# Refining a nanobody against RepC

On the replication initiation protein RepC from Acetobacteraceae, this nanobody covered two helical stretches and the loop between them. The surface combined negatively charged glutamates, nonpolar leucine, alanine and methionine side chains, a histidine, and backbone groups available for hydrogen bonding.

Target sequence: MTLTSPLRGFKAGPNFLLQLVPDLRDLCASSRPHEAELIEAVEMLTGSLGISSHAWRQACNVMGRYEAAVAVCVISAKSRKGKVRSAGGLLRAMIERHLDGTLALDRTLYGLASDLSTDRTYH

Starting nanobody: QVQLVESGGGLVQAGGSLRLSCAASGFTVSTRNNYWYRQAPGKEREWVAAILPEGGKTEYADSVKGRFTISRDNAKNTVYLQMNSLKPEDTAVYYCYVLVGGTYWGQGTQVTVSA

The predicted pose of the binder on its target:
């Protein structure tokens, strides 16, 4: 069975992800990192989130490298809002939902994008 | 401690070639992504090329595809950028870059391409 991308056409480009997870800026060479660089930076972020290397590798194998990076960014953003008990547990749940065809990160990303818009008025 | 040292820059006529080297220490180049970036005067730093650890897969910015080749020599722990068919718009300081527990840059090497 061919699995549909969990992004469902949501354009989660590097600039959006750097806005979503500001901590990534210190791990990237520029404000416009290459996709491979961004994935590597997100992998580094998994350590601070308590996500095991095994869980990260499985997410990459199952959903794709860039899609796994986006999933971790979603977890990071939710963690900052106090909505995550276990980042590793949430990633494992996302893997399971992706495998059964029910993971829809696009809906979560639309919500997070809306939150970024309201936060930008503070300057 | 991680160090990156670029060399091989210089002045060259348009259409010419240069090979840049990035000698690395403090990590093994084959286990990490290695990148070349460049910065022209008054412009933002831009990505040029990457070489990935597995299979040595390479990726290039559109502006350099077909002219530049990134490679590595694992025995020398060194990454290269072979630059052919150089154009004046390639004039920049070229940097190698890695993410290994932190961000590391070389000091940069100047490439100047005269018309």
């Amino acid at each position: 069975m061919t699995l549909t991308s969990p992004l469902r056409g949501f354009k989660a480009g590097p600039n959006f992800l750097l806005q979503l997870v500001p901590d990534l800026r210190d791990l990237c060479a520029s404000s416009r990192p290459h996709e491979a660089e961004l994935i590597e930076a997100v992998e580094m972020l998994t350590g601070s989130l308590g996500i095991s290397s095994h869980a990260w590798r499985q997410a990459c194998n199952v959903m794709g490298r860039y899609e796994a990076a986006v999933a971790v960014c979603v977890i990071s953003a939710k963690s900052r809002k106090g909505k995550v008990r276990s980042a590793g547990g949430l990633l494992r749940a996302m893997i399971e939902r992706h495998l059964d065809g029910t993971l829809a990160l696009d809906r979560t990303l639309y919500g997070l994008a809306s939150d970024l818009s309201t936060d930008r008025t503070y300057h | 401690q991680v160090q990156l040292v670029e060399s091989g820059g210089g002045l060259v006529q348009a259409g010419g070639s240069l090979r840049l080297s990035c000698a690395a220490s403090g990590f093994t180049v084959s286990t990490r992504n290695n990148y070349w970036y460049r910065q022209a005067p008054g412009k933002e730093r831009e990505w040029v090329a990457a070489i990935l650890p597995e299979g040595g897969k390479t990726e290039y910015a559109d502006s350099v595809k077909g002219r530049f080749t990134i490679s590595r020599d694992n025995a020398k722990n060194t990454v290269y950028l072979q630059m052919n068919s150089l154009k004046p718009e390639d004039t920049a300081v070229y940097y190698c870059y890695v993410l290994v527990g932190g961000t590391y840059w070389g000091q940069g090497t100047q490439v100047t391409v005269s018309a």

All structures and outcomes here were computed by a predictive model, and none was measured in the laboratory. Each design was made from, and compared with, the best one so far, called the baseline. Numbering is sequential along each chain and follows no antibody scheme. Every change was to the nanobody, whose binding loops are CDR1, CDR2 and CDR3.

## 1. Asn33→His and Tyr97→Met

Asn33 in CDR1 lay against RepC's Glu40. Tyr97 in CDR3 touched target Ala29 and Glu37 and hydrogen-bonded to the Leu27 backbone. The model suggested that histidine and methionine in their places greatly hindered recognition of the target.

No reliable pose emerged to show new contacts. Methionine lacks tyrosine's ring and hydroxyl, and histidine is bulkier than asparagine, so either change could have been responsible. Neither was kept.

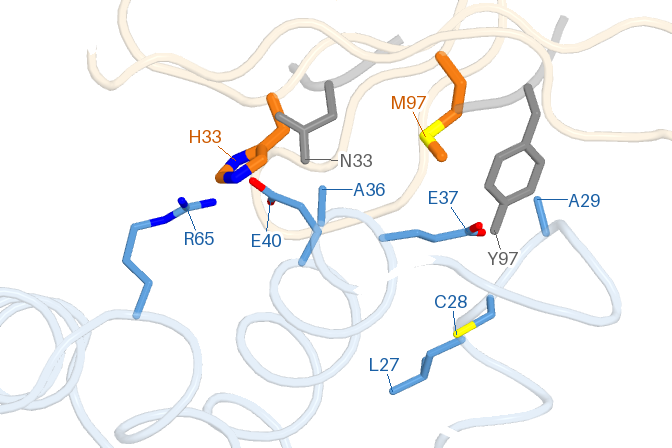
Asn33→His and Tyr97→Met near target Leu27, Ala29, Glu37 and Glu40, with old side chains gray, new ones orange and target residues blue. Here and below, any dashes link polar atoms that lie close in one sampled model; some don't hold up in repeat predictions, and the text doesn't count them.

## 2. Gly102→Arg and Thr103→Tyr

In CDR3, Gly102 grazed target Met44, and Thr103 rested on target Leu27. Next to the baseline, the variant with arginine and tyrosine was predicted to bind worse.

Its position on RepC was uncertain. Two large neighbors may have crowded the loop, or the loop may have needed glycine's flexibility. The baseline stood.

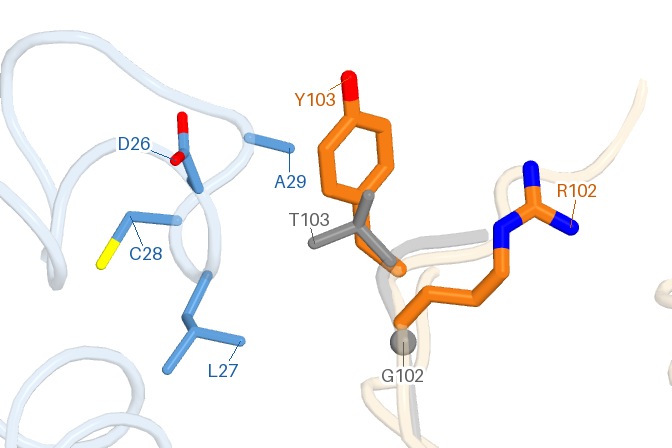
Gly102→Arg and Thr103→Tyr beside target Asp26, Leu27, Cys28 and Ala29.

## 3. Leu99→Met

Leu99 in CDR3 nestled among RepC's Leu27, Glu40, Ala41 and Met44. With methionine there, the nanobody ranked alongside the baseline in predicted binding.

Met99 kept target Glu40, Ala41 and Met44 as partners and traded Leu27 for Glu37. A flexible nonpolar side chain of similar size apparently filled the same space. With nothing gained, leucine stayed.

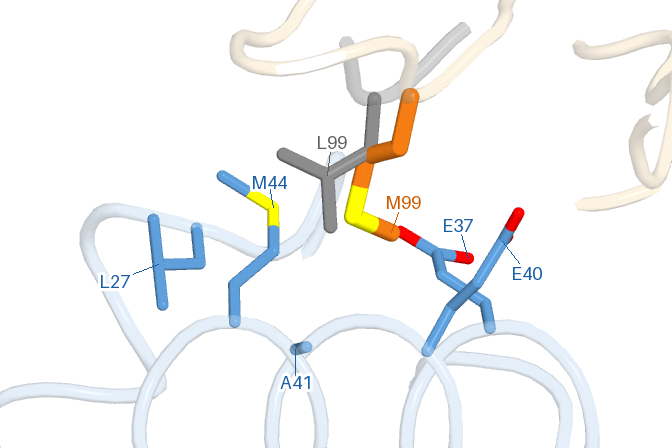
Leu99→Met among target Leu27, Glu37, Glu40, Ala41 and Met44.

## 4. Asn33→Met and Tyr35→Lys

Both CDR1 residues faced RepC's glutamates. Asn33 touched Glu40, while Tyr35 leaned on Glu37 and hydrogen-bonded to its backbone and to Glu40. Modelling indicated that methionine and lysine here severely impaired recognition.

The variant could not be placed with confidence and was dropped. Lysine might seem a natural partner for glutamate, but its charge may have been a poor substitute for a well-positioned ring and hydroxyl. Met33 could also have contributed.

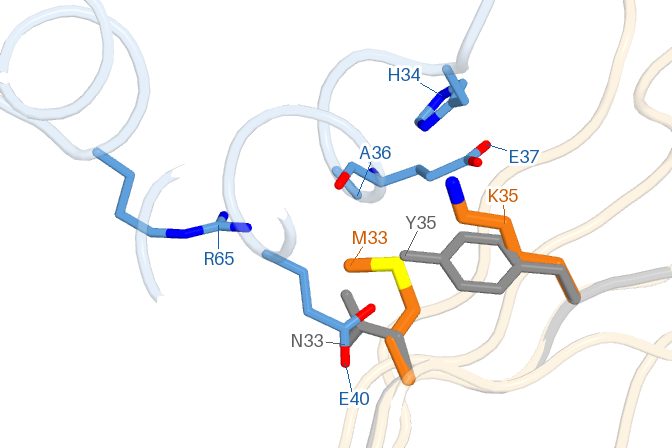
Asn33→Met and Tyr35→Lys, overlaid on the earlier design's pose, near target His34, Glu37 and Glu40.

## 5. Thr103→Lys

Threonine at this CDR3 position contacted only target Leu27. Compared with the baseline, the lysine variant was predicted to bind better.

Lys103 still lay against Leu27 and added a hydrogen bond to the backbone of target Cys28. Lysine's long carbon chain probably preserved the packing while carrying its amino group to a carbonyl beyond threonine's reach. The gain came even though the nanobody's Tyr97 lost its bond to the Leu27 backbone and its contact with target Glu37. This design became the baseline.

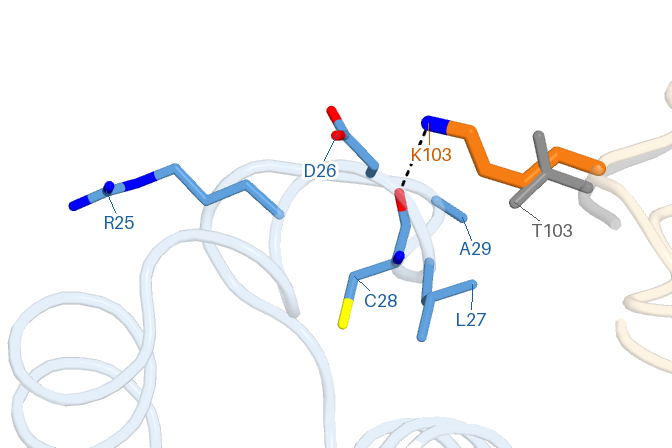
Thr103→Lys beside target Asp26, Leu27 and Cys28.

## 6. Asn33→Lys and Glu59→Ile

In the new baseline, Asn33 still met target Glu40, and Glu59 in CDR2 just brushed target Ala36. With lysine and isoleucine, the nanobody fell far below the baseline in predicted binding.

There was no dependable pose to interpret. Adding a positive charge and removing a negative one looks sensible against an acidic patch, but local fit may have mattered more. Both changes were discarded.

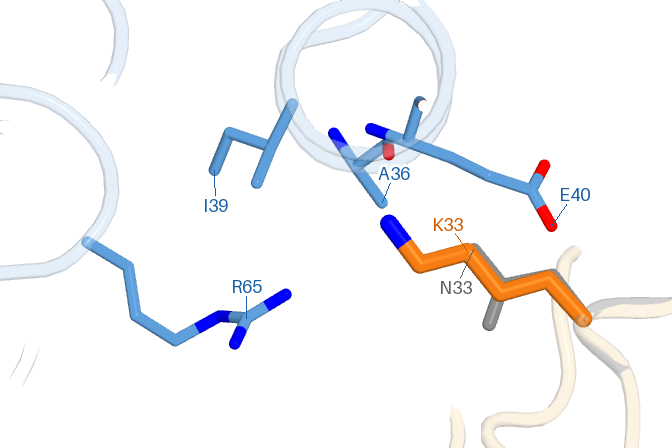
Asn33→Lys, overlaid on the earlier design's pose, near target Ala36, Ile39, Glu40 and Arg65.

## 7. Gly55→Arg

Gly55 in CDR2 had no consistent contact with RepC. The model suggested that arginine there left recognition essentially unaffected.

Arg55 found no lasting partner either, presumably because it sat too far from the target. Glycine was retained.

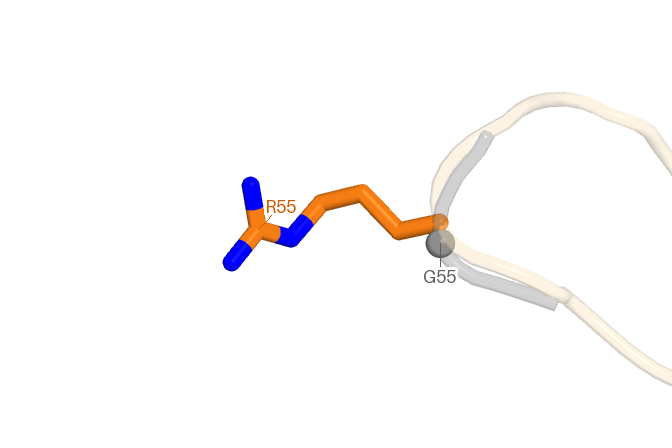
Gly55→Arg, with no target residue near enough to be drawn.

## 8. Ala50→Pro and Gly101→Asn

Ala50 in CDR2 made no regular contact with the target, and Gly101 in CDR3 skimmed RepC's Met44. Next to the baseline, the variant with proline and asparagine was predicted to bind far better.

Pro50 now pressed against target His34, while Asn101 remained only marginally in touch with Met44. Proline's ring may have filled a gap beside the histidine or stiffened the local backbone, although the paired changes did not establish which earned the gain. Both joined Lys103 in the new baseline.

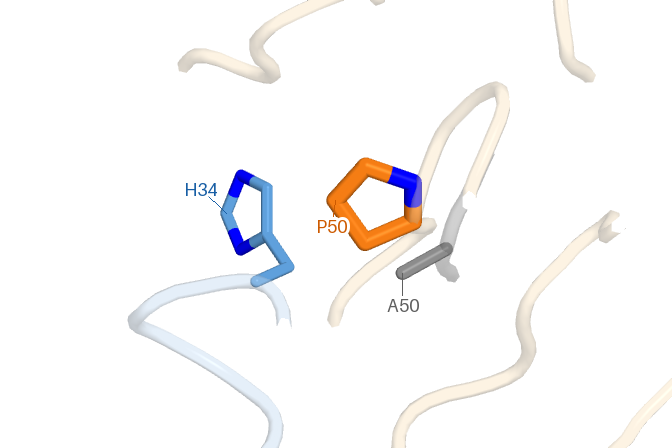
Ala50→Pro beside target His34.

## 9. Tyr35→Phe

Tyr35 rested on target Glu37 and hydrogen-bonded to its backbone and to target Glu40. With phenylalanine, which lacks only the hydroxyl, the nanobody ranked below the baseline in predicted binding.

Phe35 touched RepC's His34, Ala36 and Glu37 but formed neither bond. A new bond from the nanobody's Trp47 to the backbone of target Arg32 evidently did not compensate. The hydroxyl therefore appeared to help anchor CDR1 to the acidic helix, and tyrosine stayed.

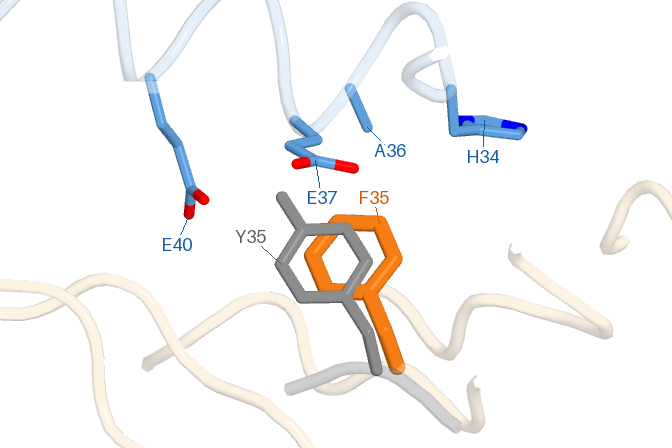
Tyr35→Phe among target His34, Ala36, Glu37 and Glu40.

## 10. Tyr97→Glu and Asn101→Arg

Tyr97 now lay across target Ala29 and Glu37, while Asn101 scarcely reached target Met44. According to the model, glutamate and arginine at these positions strongly hindered recognition.

No trustworthy pose was found. Glu97 would have replaced an aromatic surface with a negative charge near Glu37, a plausible penalty, though Arg101 could not be ruled out. The pair was set aside.

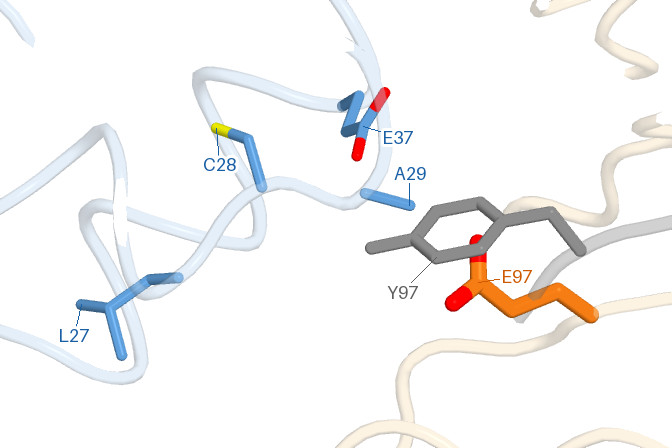
Tyr97→Glu near target Leu27, Cys28, Ala29 and Glu37.

## 11. Leu99→Lys

In this baseline, Leu99 sat against RepC's Glu40, Ala41 and Met44. By comparison, the lysine variant was predicted to bind far worse.

Lys99 kept Met44 and hydrogen-bonded to the backbone of target Leu27, but left Glu40 and Ala41. The nanobody's Lys103 also lost its packing against Leu27. The new bond probably could not repay the cost of lost packing and a charge in a largely nonpolar spot, so leucine remained.

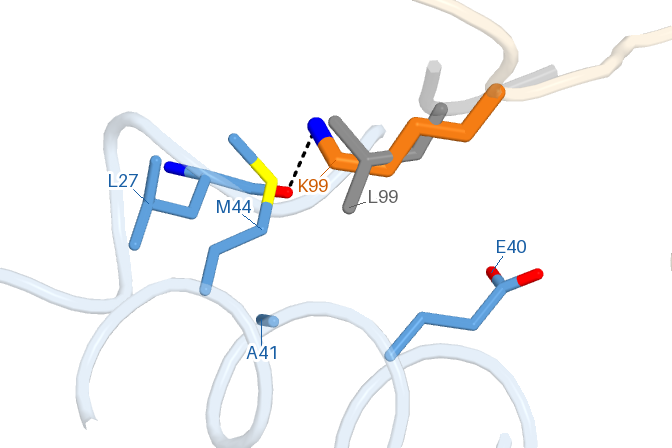
Leu99→Lys among target Leu27, Glu40, Ala41 and Met44.

## 12. Asn33→Lys and Val100→Met

Asn33 contacted target Glu40, and Val100 in CDR3 lightly touched target Met44. With lysine and methionine, predicted binding ranked far below the baseline.

The pose was unresolved, and neither change was adopted. Every replacement of Asn33 had fared badly, hinting that a small polar residue suited the site, but each had come with a second change.

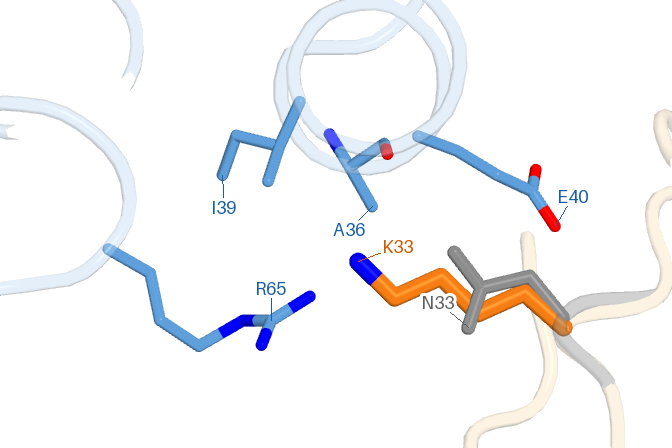
Asn33→Lys, superimposed on the earlier design's pose, beside target Ala36, Ile39, Glu40 and Arg65.

## 13. Asn34→Met and Pro50→Ala

The nanobody's Asn34, in CDR1, had no stable contact with RepC, whereas Pro50 met target His34. The model suggested that introducing methionine and restoring alanine greatly weakened recognition.

Neither new residue engaged the target consistently. The result fitted a useful role for proline against His34, although Met34 might also have disturbed the shape of CDR1. The baseline was unchanged.

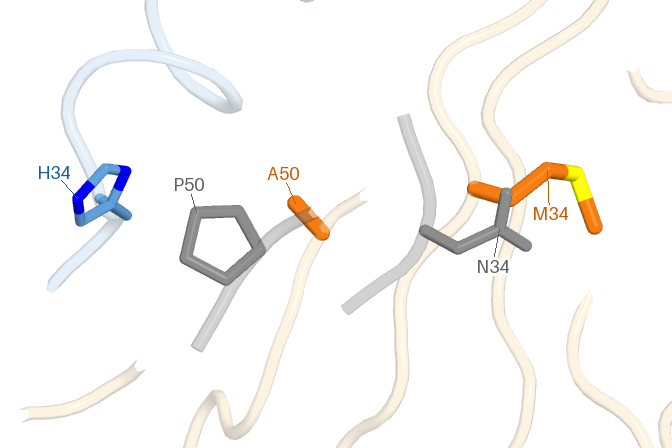
Asn34→Met and Pro50→Ala, shown with target His34.

## 14. Pro50→Ala and Lys103→Thr

Pro50 touched target His34, while Lys103 lay along target Leu27 and, in this baseline, hydrogen-bonded to the backbones of RepC's Asp26 and Cys28. Next to the baseline, the variant restoring both starting residues was predicted to bind far worse.

Ala50 lost the histidine contact and Thr103 kept only Leu27, though the nanobody's Tyr97 regained its bond to that residue's backbone. Asn101 was the sole remaining difference from the start, so it apparently could not sustain the gains alone. Pro50 and Lys103 were kept.

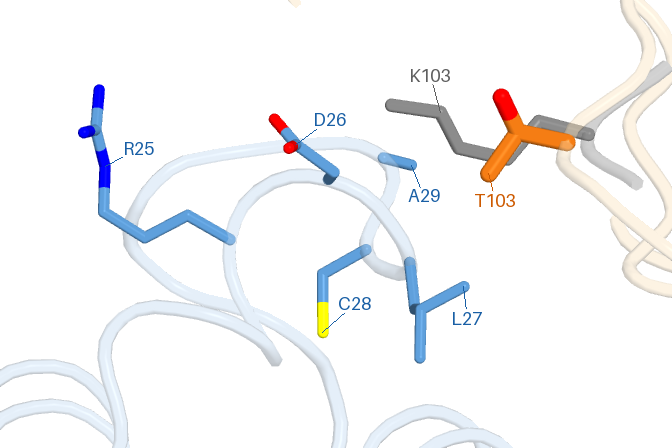
Lys103→Thr beside target Asp26, Leu27 and Cys28.

## 15. Tyr97→Phe and Leu99→Phe

Tyr97 covered target Ala29 and Glu37, and Leu99 covered target Glu40, Ala41 and Met44. With phenylalanine at both positions, the nanobody was expected to rank far below the baseline as a binder.

Phe97 preserved tyrosine's contacts, but Phe99 touched only RepC's Leu27 and Met44. This pointed toward a poor fit for the flat ring at position 99, without excluding a cost from the missing hydroxyl at 97. Neither was carried forward.

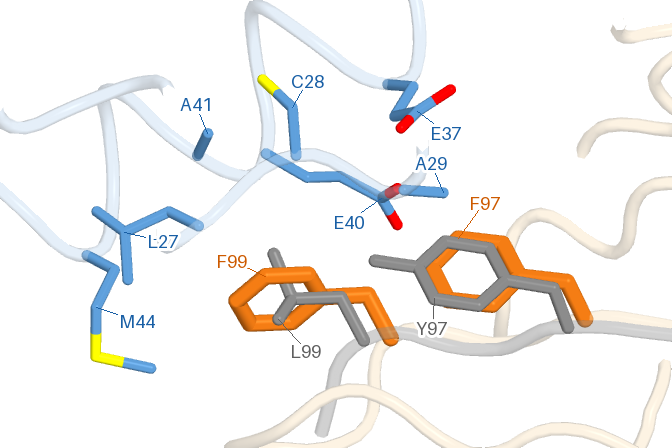
Tyr97→Phe and Leu99→Phe near target Leu27, Ala29, Glu37, Glu40, Ala41 and Met44.

## 16. Leu99→Ile

This change swapped the leucine facing target Glu40, Ala41 and Met44 for its isomer. Modelling suggested that isoleucine hindered recognition.

Ile99 held Glu40 and Met44 but missed Ala41, while the nanobody's Trp47 gained a bond to the backbone of target Arg32. Isoleucine branches closer to the backbone than leucine, so shape seemed to matter even at equal size. Leucine stayed.

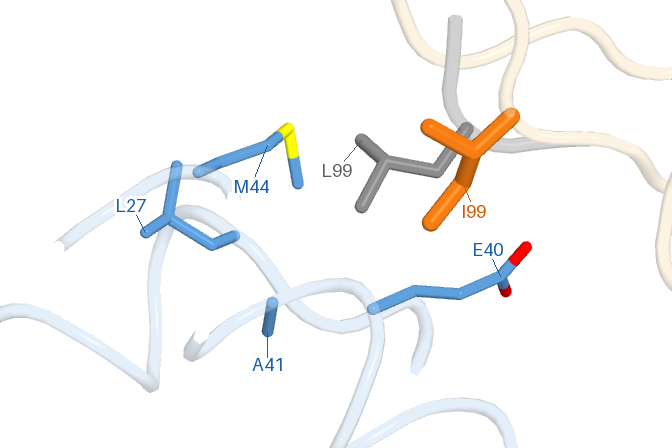
Leu99→Ile among target Leu27, Glu40, Ala41 and Met44.

## 17. Leu99→Ala

Here the side chain reaching RepC's Glu40, Ala41 and Met44 was shortened to a methyl group. Relative to the baseline, the alanine variant was predicted to bind far worse.

Ala99 only grazed Glu40, which the nanobody's Tyr35 now also leaned on. Alanine probably left a gap over the helix, suggesting that nonpolar character was insufficient without reach. The change was dropped.

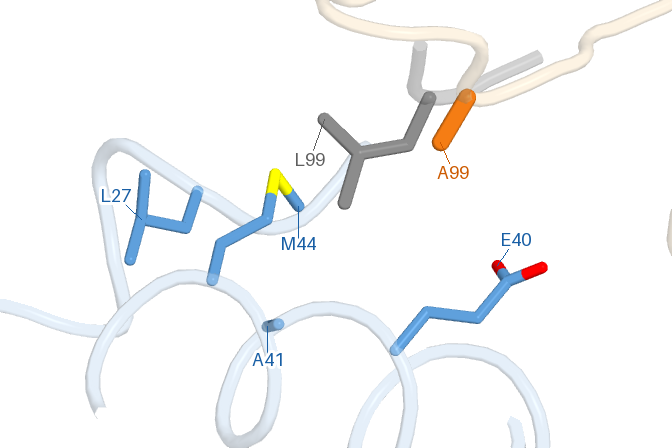
Leu99→Ala facing target Leu27, Glu40, Ala41 and Met44.

## 18. Tyr35→Lys and Tyr97→Arg

Both tyrosines touched target Glu37. Tyr35 also hydrogen-bonded to its backbone and to target Glu40, and Tyr97 met target Ala29. With lysine and arginine, the nanobody ranked far below the baseline in computed binding.

The model settled on no convincing pose. Positive charges apparently could not replace the tyrosines' packing and hydrogen bonds, although the two changes could not be weighed separately. Both tyrosines remained.

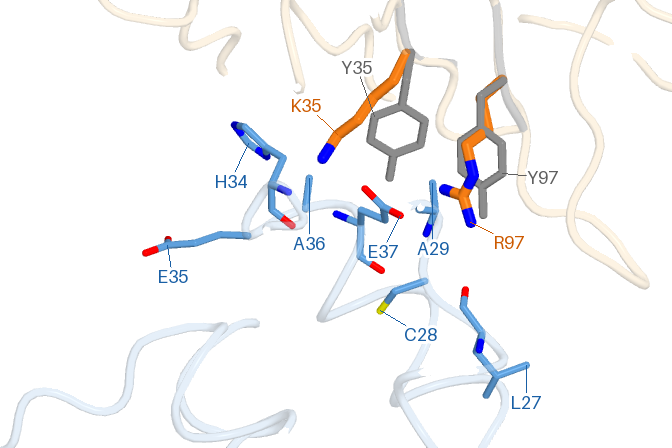
Tyr35→Lys and Tyr97→Arg, overlaid on the earlier design's pose, near target Leu27, Ala29, His34 and Glu37.

## 19. Leu99→Tyr

Tyrosine replaced the leucine lying against target Glu40, Ala41 and Met44. The model suggested that this change impaired recognition.

Tyr99 retained only Met44, and the nanobody's Trp47 again bonded to the backbone of target Arg32. The ring probably fitted the helix less closely than leucine, though the contacts did not explain why tyrosine cost less than lysine. The baseline stood.

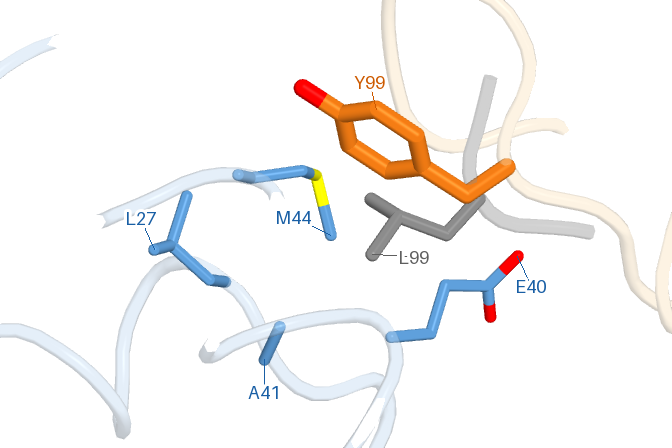
Leu99→Tyr among target Leu27, Glu40, Ala41 and Met44.

## The final design and what RepC favors

The best design overall was design 8, carrying Ala50→Pro, Gly101→Asn and Thr103→Lys. It was predicted to bind far better than the starting nanobody, with moderate confidence in its modelled interface.

Final nanobody: QVQLVESGGGLVQAGGSLRLSCAASGFTVSTRNNYWYRQAPGKEREWVAPILPEGGKTEYADSVKGRFTISRDNAKNTVYLQMNSLKPEDTAVYYCYVLVNGKYWGQGTQVTVSA

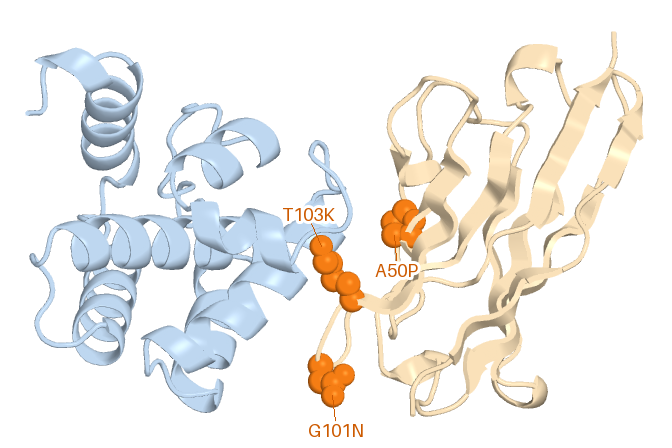
The whole final complex, with RepC pale blue, the nanobody pale orange and side chains that differ from the start as orange spheres.

Along RepC's acidic helix, the predictions favored tyrosine at nanobody position 35, with its hydroxyl bonding to target Glu40 and the Glu37 backbone. Position 99 called for a medium-sized nonpolar side chain able to reach target Ala41 as well as Glu40 and Met44. Leucine did this, and methionine matched it in the starting design. Asn33 and Tyr97 also looked worth preserving, although they were only ever replaced in paired changes.

Around the target's loop, the predictions favored lysine at position 103, long enough to lie on RepC's Leu27 and bond to the nearby backbone. They also favored Pro50 against target His34, in company with Asn101. The nanobody's Trp47 and Glu59 shared that histidine, its Tyr37 and Trp105 covered target Ala29, and its Tyr37 and Glu44 hydrogen-bonded to target Glu37 and Ser31, respectively.

The predictions argued against removing the Tyr35 hydroxyl and against tiny, charged, aromatic or beta-branched residues at position 99. They also gave no support to placing positive charges at 33, 35 or 97 simply because glutamates lay opposite. On this surface, they favored close fit and well-placed hydrogen bonds over charge matching alone.